# Minibinder design against a Trichinella paraneoplastic antigen Ma-like C-terminal domain-containing protein

Target sequence: MAMLNQIEAFQPENGASWELYVERLNFYFEANDITSAEKKRAILMSVCGPSAFVMIRSLLTPRSLNEVTFEEIVSKVKEHFNPAPSEIVFRLRFHKRSQRLNENITEYVAALRNLSENCNFGNTLDDMLRDRFVGGIREEAIQRRLLAEPNLTFDLAQKIAIAAETAHKNTEEIRTANNEFASIQQDYHSNAHKSCTDDHCNIAFHTLCS

Starting binder sequence: NMSPYERELERVLDALERYFERREAQGDPDAAEAIYIIRKLKALLRDGGSKNAKELERLMDQLLKFFQ

Here is the predicted structure of the unmutated complex.
């Protein structure tokens, strides 16, 4: 392997072409009569550089590097940089999705999980669900409670939000009972209809913090 | 100054831009409009995601129409 020093690291952050990098690796393999899939994988992981190494490991989770072939790694990274149109669309829909007016917390969680099924987030899935969930919650009070929680996980976020939703509902029932009592003492007029009927009020791209 | 969430959205937009650039090379008549929308989305996101939230939502709705 006297020629390994001639294969520069792949730097994904600099817009480098993965396809061109793999093409150069395949010329190296051909020139040196390297045909073993395990040897090809070992060479790639040895020369790709720290940024590429971390990226590749992330893309393969939960499988370890020993469980995948060179060709599977090449395919997975190619998919990462050129995802299928349906995966791209699901990721876009996921990032846009906020809690709808008539949607309770459990229904919103289910909708986010459904959209995420085809997003291929890998080991970042729980972080993506947590961040989207917090950013997309309709009730500002619940959102503030979640932002105040140290070491928030998606599971904990769900539990807190459900409890807060129950408390909010009980408060509204108390207020409704008080209004009904007040209307017994005077003519009651129907409420103005709350017209926030769609997710036009959503705050889909606000960060949880910066 | 972008959050991890905003960086991931930018990566999605980068991938869509590359997709439509390939489609433009193949003669797709919708590709130029989609690329324009994507570049505008990326510029707005870099300018400030929370500041531009309504316009980002509107443009993302327009972009999603290419996939209906």
């Amino acid at each position: 392997m006297a020629m390994l020093n001639q294969i520069e690291a792949f730097q994904p952050e600099n817009g480098a072409s993965w396809e061109l990098y793999v093409e150069r690796l395949n010329f190296y393999f051909e020139a040196n009569d390297i045909t073993s899939a395990e040897k090809k994988r070992a060479i790639l992981m040895s020369v790709c550089g720290p940024s590429a190494f971390v990226m590749i490991r992330s893309l393969l989770t939960p499988r370890s590097l020993n469980e995948v072939t060179f060709e599977e790694i090449v395919s997975k990274v190619k998919e990462h940089f050129n995802p299928a149109p349906s995966e791209i669309v699901f990721r876009l829909r996921f990032h846009k999705r906020s809690q709808r007016l008539n949607e309770n917390i459990t229904e919103y969680v289910a909708a986010l999980r459904n959209l995420s099924e085809n997003c291929n987030f890998g080991n970042t899935l729980d972080d993506m669900l947590r961040d989207r969930f917090v950013g997309g919650i309709r009730e500002e009070a619940i959102q503030r409670r979640l932002l105040a929680e140290p070491n928030l996980t998606f599971d904990l976020a769900q539990k807190i939000a459900i409890a807060a939703e129950t408390a909010h509902k009980n408060t509204e029932e108390i207020r409704t009972a008080n209004n009904e009592f007040a209307s017994i003492q005077q003519d009651y007029h129907s409420n103005a209809h709350k017209s926030c009927t769609d997710d036009h009020c959503n705050i889909a791209f606000h960060t949880l913090c910066s | 100054n972008m959050s991890p969430y905003e960086r991931e959205l930018e990566r999605v937009l980068d991938a869509l831009e590359r997709y439509f650039e390939r489609r433009e090379a193949q003669g797709d008549p919708d590709a130029a409009e989609a690329i324009y929308i994507i570049r505008k989305l990326k510029a707005l996101l870099r300018d400030g995601g929370s500041k531009n939230a309504k316009e980002l939502e509107r443009l993302m709705d327009q972009l999603l129409k290419f996939f209906q």

All structures and binding outcomes here are computational predictions, and none was measured.

## 1. E57M, M60I and D61Y

In the binder's third helix, E57 and D61 formed salt bridges with target K96, while M60 packed against target L92 and K96. Substituting all three gave a predicted loss relative to the starting design, which remained the reference.

The new side chains all packed against K96, but the salt bridges were gone, and binder R23 lay near the like-charged target K78. Lost charge pairing probably contributed, although no substitution was isolated.

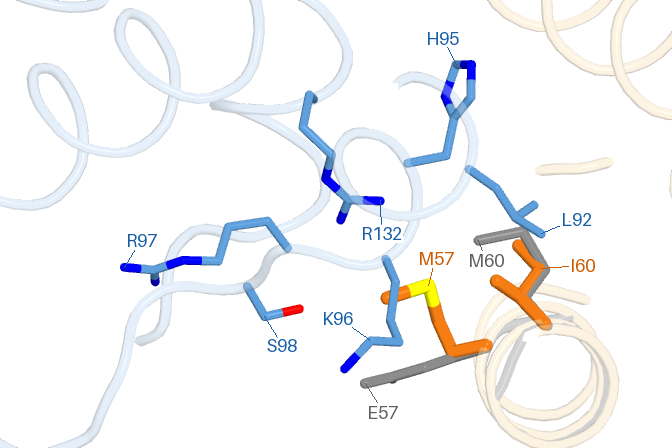
E57M and M60I near target L92, H95 and K96, with the old binder overlaid on the new pose, old side chains in gray, new ones in orange and target residues in blue. Only one of the repeated predictions is pictured each time, with dashes for its possible hydrogen bonds; the text goes by what most predictions agree on, which may be fewer bonds.

## 2. R22Q, M60N and F67Y

Binder R22, in the first helix, had no steady target contact; M60 lay against target L92 and K96, and F67 against target V89. The predicted effect was strongly negative, and the candidate was dropped.

No reliable pose emerged, leaving no contacts to interpret. Adding polar groups at two nonpolar contact sites may have been costly, but the cause remained unresolved.

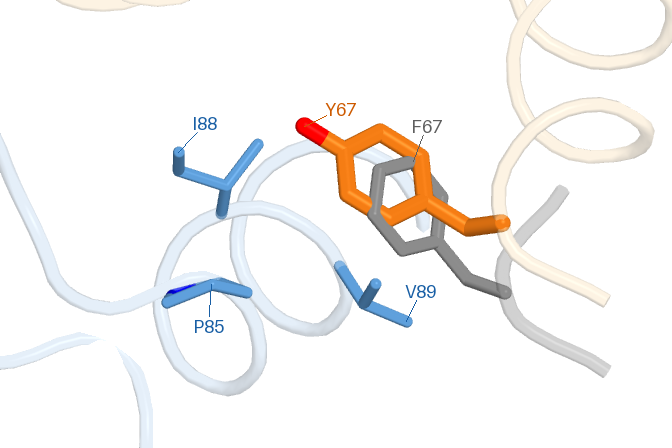
F67Y beside target P85, I88 and V89.

## 3. S50Q

S50, in a binder loop, made no consistent contact with the target. Glutamine there brought a predicted gain, and this candidate became the reference.

Q50 only grazed target G135 and Q143. Elsewhere, binder Y5, E8 and E57 added packing against target D131, F121 and K96, respectively. The longer polar side chain may have reached a surface that serine could not, though such light contact explained little by itself.

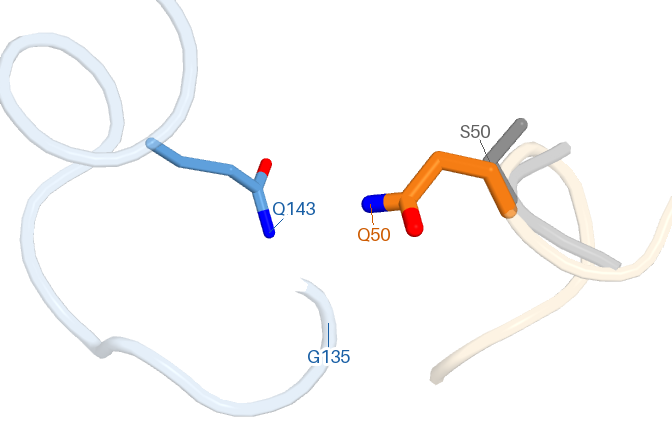
S50Q near target G135 and Q143, with the old binder overlaid on the new pose.

## 4. L9F

L9, in the binder's first helix, rested against target H95. The predicted effect of phenylalanine was positive, and L9F was carried forward.

F9 kept that contact, and binder E8 gained a hydrogen bond to H95, while binder Y19 lost one to the backbone of target N82. A broad aromatic face plausibly suited the histidine ring better than leucine had.

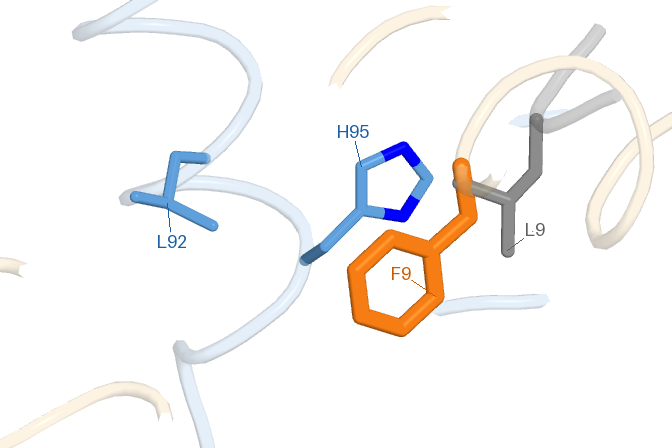
L9F beside target L92 and H95.

## 5. Y5W, E8T and E57K

Binder Y5 hydrogen-bonded to target H95 and R132 and packed against them, M128 and D131. Binder E8 paired with target R91, hydrogen-bonded to H95 and touched F121 and M128; binder E57 lay against target K96. A large predicted loss followed, so the reference stood.

The pose shifted. W5 touched only D131, T8 retained only packing against H95 and M128, and K57 hardly reached K96. Removing acids beside two basic target residues was a likely cost, though the tryptophan could also have contributed.

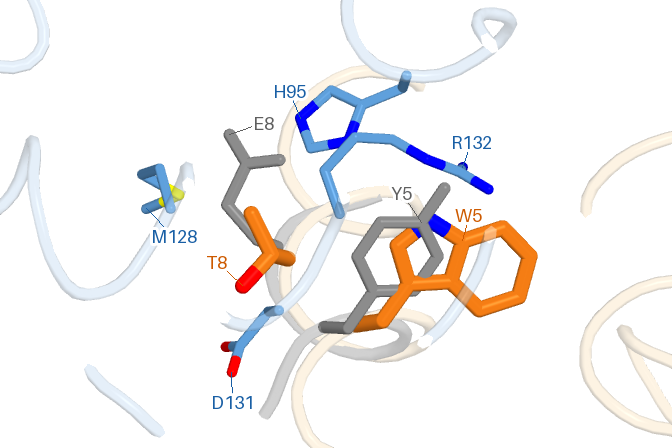
Y5W and E8T near target H95, M128, D131 and R132, with the old binder overlaid on the new pose.

## 6. Y5D and A15G

Binder Y5 still lay among target H95, M128, D131 and R132, and binder A15 touched target I88. This pair was discarded after a large predicted loss.

D5 formed a salt bridge with R132 and hydrogen-bonded to H95, but the pose moved and binder E8 lost its links to target R91, H95 and F121. G15 made no steady contact. The new salt bridge apparently could not offset those losses, and glycine may also have loosened the helix.

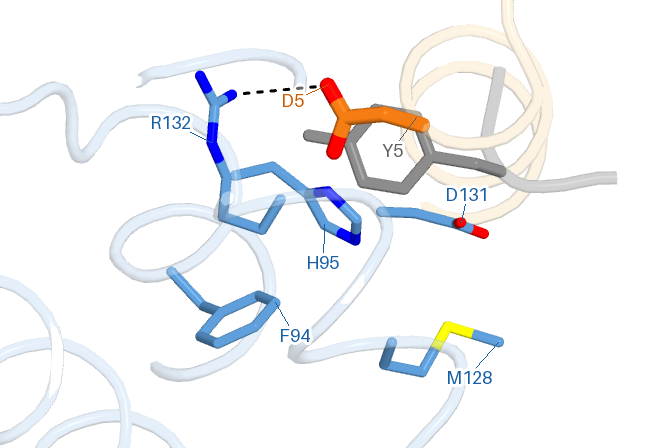
Y5D among target F94, H95, M128, D131 and R132.

## 7. Y5A, E8D and V12T

Along the binder's first helix, Y5 hydrogen-bonded to target H95 and R132, E8 engaged target R91 and H95, and V12 packed against target R91 and L92. Together, the substitutions produced a predicted gain and a new reference.

A5 packed against target M128 and D131 and made a backbone hydrogen bond to D131. D8 preserved the salt bridge to R91 and the hydrogen bond to H95, T12 kept valine's contacts, and binder F9 added a backbone hydrogen bond to H95. Smaller side chains perhaps let the helix settle closer. The tyrosine was dispensable in this combination, though no single substitution could be credited.

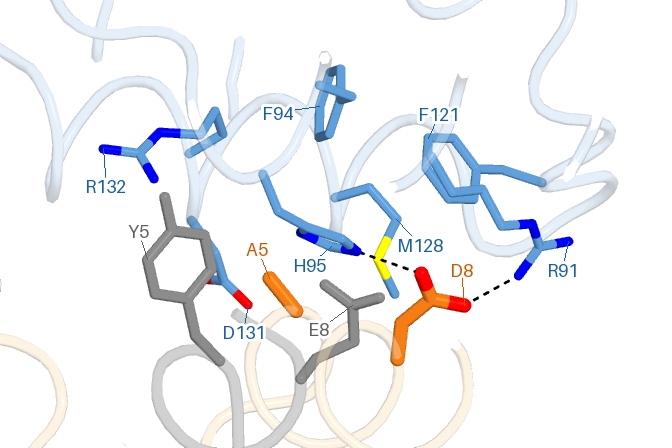
Y5A and E8D near target R91, H95, M128, D131 and R132.

## 8. E57L

In the reference, binder E57 packed against target K96 and formed a salt bridge with it. Leucine had a negative predicted effect and was not kept.

L57 still touched K96, but the pose shifted and binder A5 lost contact with target M128. This lone substitution suggested that the carboxylate mattered: leucine could cover the lysine's hydrocarbon stem but could not complement its charge.

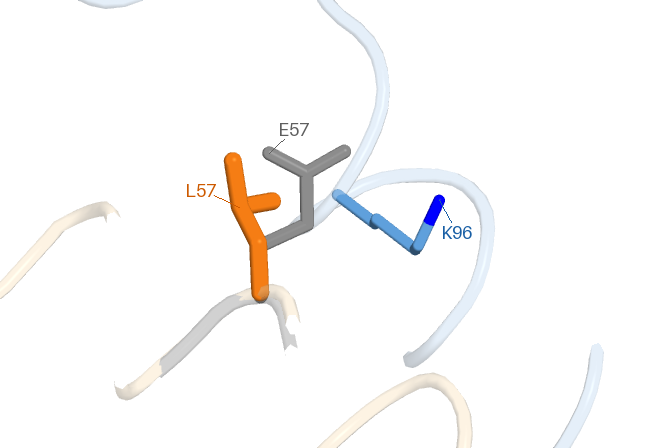
E57L beside target K96, with the old binder overlaid on the new pose.

## 9. L13F, A15E and Q50L

Binder L13 brushed target L92, A15 packed against target I88, and Q50 lightly touched target G135 and Q143. The candidate showed a large predicted loss and was set aside.

F13 still only brushed L92, and L50 had no steady contact. E15 formed a salt bridge with target R91, while binder D8 and T12 lost their contacts with that arginine and binder R11 lay close to its positive charge. Binder F9 also lost its backbone hydrogen bond to target H95. The added acid may have diverted R91 from a better arrangement.

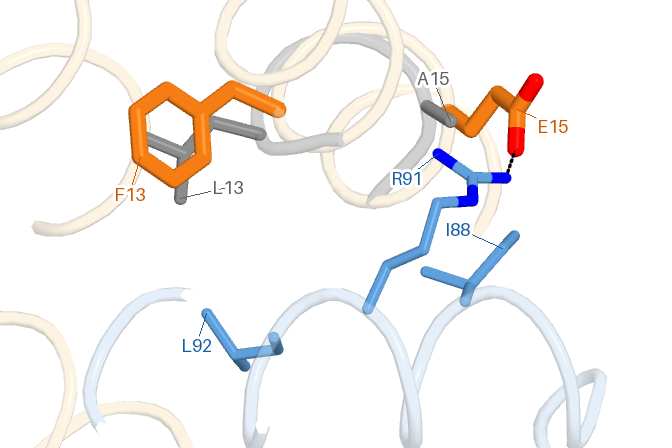
A15E and L13F near target I88, R91 and L92.

## 10. S3N and M60S

S3, near the binder's N-terminus, scarcely touched target D131, whereas binder M60 packed against target L92, H95 and K96. The result was a predicted gain, and both substitutions entered the reference.

N3 packed against D131, and S60 touched only K96. Binder F9 and T12 gained packing against target L92 and I88, respectively, and binder E57 hydrogen-bonded to target S98, although binder D8 lost contact with target F121. Removing methionine's bulk may have let neighboring residues fit better, but N3 could equally have been responsible.

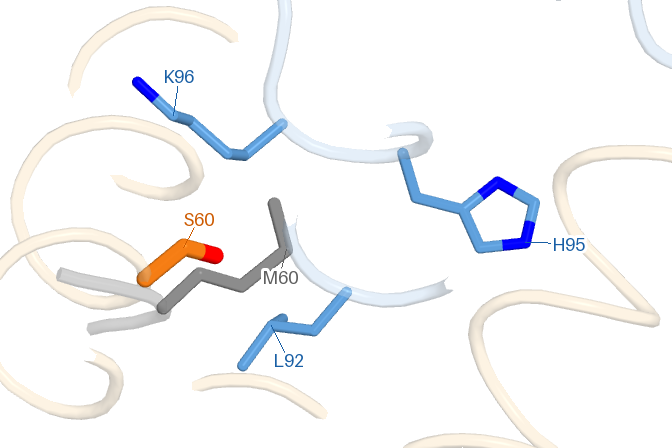
M60S beside target L92, H95 and K96.

## 11. D8N, F9N and L13K

Binder D8 paired with target R91 and hydrogen-bonded to target H95, F9 packed against target L92 and H95, and L13 grazed L92. Changing them together caused a large predicted loss, leaving the reference in place.

The complex could not be modelled with confidence. Losing the acid and the aromatic ring, while adding a positive charge near a basic surface, probably undermined the central contacts.

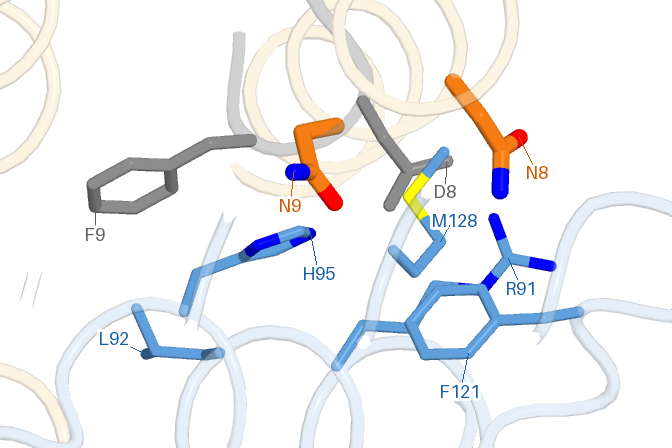
D8N and F9N near target R91, L92 and H95, with the candidate overlaid on the earlier pose.

## 12. Y36E

Y36, in the binder's second helix, had no lasting target contact. Predicted binding was essentially unchanged with glutamate, and the reference kept its tyrosine.

E36 also stayed clear of the target, which likely explained why so different a side chain was tolerated.

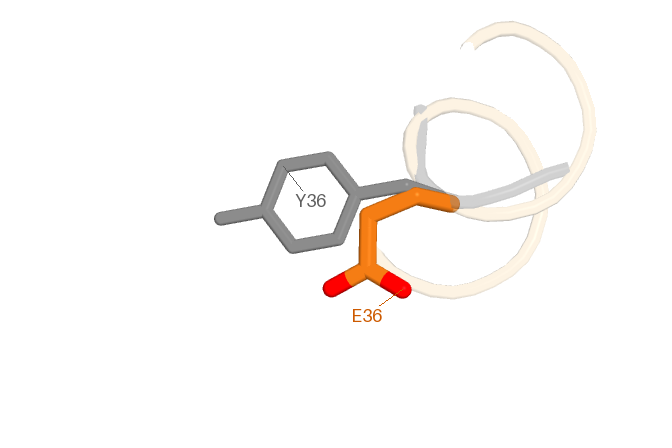
Y36E, with no target residue close enough to be drawn.

## 13. T12N, E57R and L64I

Binder T12 packed against target I88, R91 and L92; E57 hydrogen-bonded to target S98; and L64 lay against target L92, R93 and K96. The predicted effect was negative, so none of these substitutions was retained.

I64 preserved leucine's contacts. N12 hydrogen-bonded to the backbone of I88 but left L92, R57 barely reached K96 and S98, and binder F9 lost its backbone hydrogen bond to target H95. Poorer packing at position 12 and a positive charge near K96 were both plausible causes.

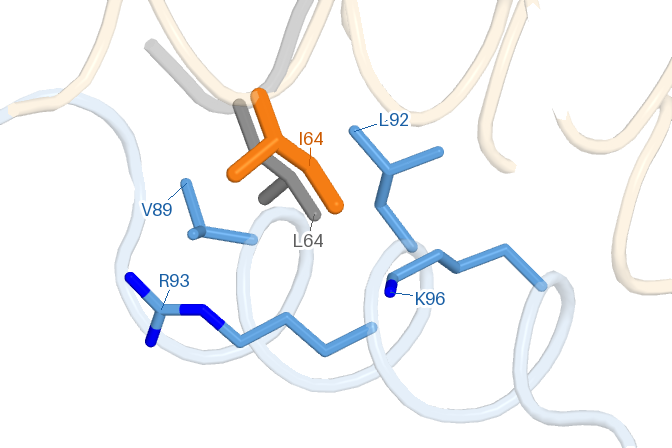
L64I among target V89, L92, R93 and K96.

## 14. D30E

D30, in the binder's second helix, formed a salt bridge with target K78. Lengthening it made little predicted difference, and the reference stayed as it was.

E30 made the same salt bridge, suggesting that the flexible lysine could accommodate either acid.

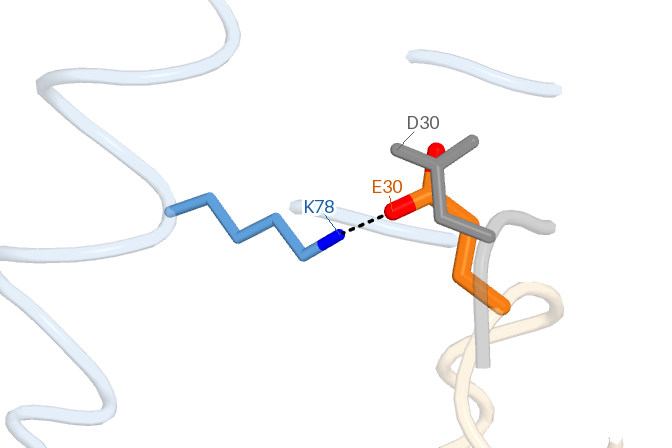
D30E beside target K78.

## 15. N1S and E21Q

Neither the binder's terminal N1 nor its first-helix E21 contacted the target consistently. The predicted effect was neutral, and the pair was not adopted.

S1 and Q21 likewise made no steady contacts, as expected for positions outside the interface.

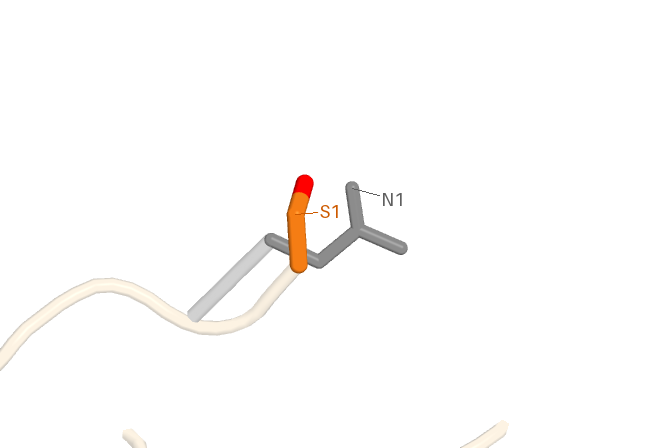
N1S, with no target residue near enough to appear.

## 16. D8A, Y19F and S60I

Binder D8 engaged target R91 and H95, and S60 touched target K96. Binder Y19 hydrogen-bonded to the backbone of target N82 and packed along N82, P83 and A84. This candidate was rejected with a predicted loss.

In a shifted pose, A8 touched only target M128, and F19 had no steady contact. I60 reached target L92, while binder T12 lost its packing against I88 and L92 but hydrogen-bonded to R91. The carboxylate and tyrosine hydroxyl had probably helped position the helix, and extra nonpolar bulk did not appear to compensate.

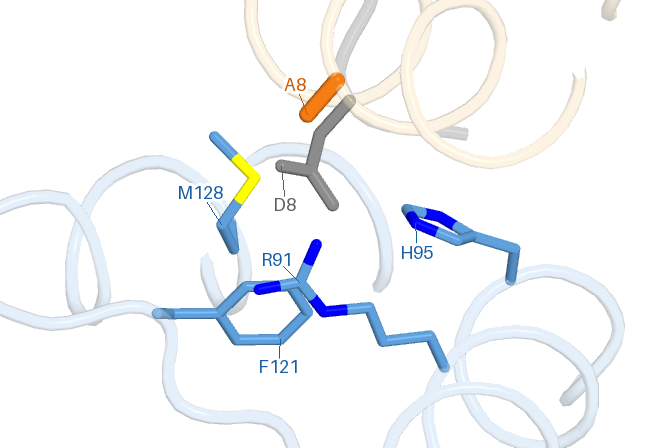
D8A near target R91, H95, F121 and M128.

## 17. P4L, D8E and Q26H

Binder P4 lightly touched target M128, R130 and D131; D8 bonded with target R91 and H95; and Q26 grazed target E19 and N82. There was no clear predicted gain or loss, so the reference was retained.

L4 packed against target D127 and made a backbone hydrogen bond to D131, H26 had no steady contact, and binder T12 lost touch with target I88. E8 kept the salt bridge and hydrogen bond, suggesting that charge mattered more than length here.

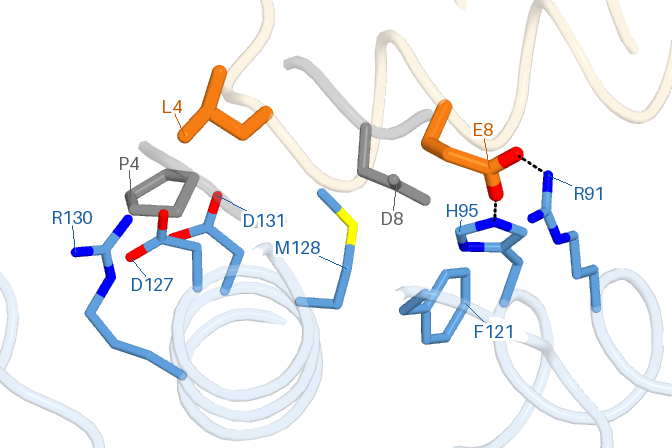
D8E and P4L near target R91, H95, F121, D127, M128 and D131.

## The final design

Candidate 10 was the best overall, carrying S3N, Y5A, E8D, L9F, V12T, S50Q and M60S. It showed a large predicted gain over the starting design, with a confidently modelled interface.

Final binder sequence: NMNPAERDFERTLDALERYFERREAQGDPDAAEAIYIIRKLKALLRDGGQKNAKELERLSDQLLKFFQ

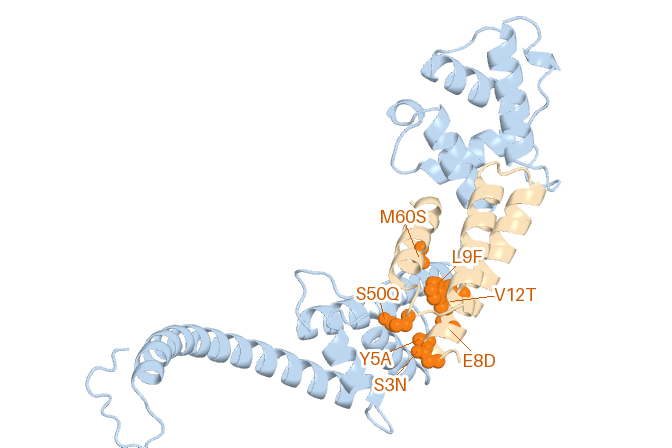
The final complex, with the target in pale blue, the binder in pale orange and side chains that differ from the start as orange spheres.

## What the predictions favored

The binder's first and third helices carried most of the interface. The predictions favored an acid, D or E, at binder position 8 for target R91 and H95, with aromatic F9 against H95 and L92. Binder T12, A15, L16, L63, L64 and F67 covered the largely nonpolar surface around target I88, V89 and L92. Small residues at binder positions 5 and 60 did well, though only in combinations.

Around this center, the preferred contacts were mostly polar: binder E57 and D61 near target S98 and K96, Y19 and R23 at target N82, D28 and D30 at target K78, and Q50 hydrogen-bonded to target Q143. Binder positions 1, 21 and 36 appeared tolerant.

The predictions argued against removing the acid at position 8, putting nonpolar or basic residues at 57, or adding acids at 5 or 15 that might disturb the pairing with target R91. Apart from E57L, those warnings rested on combined substitutions.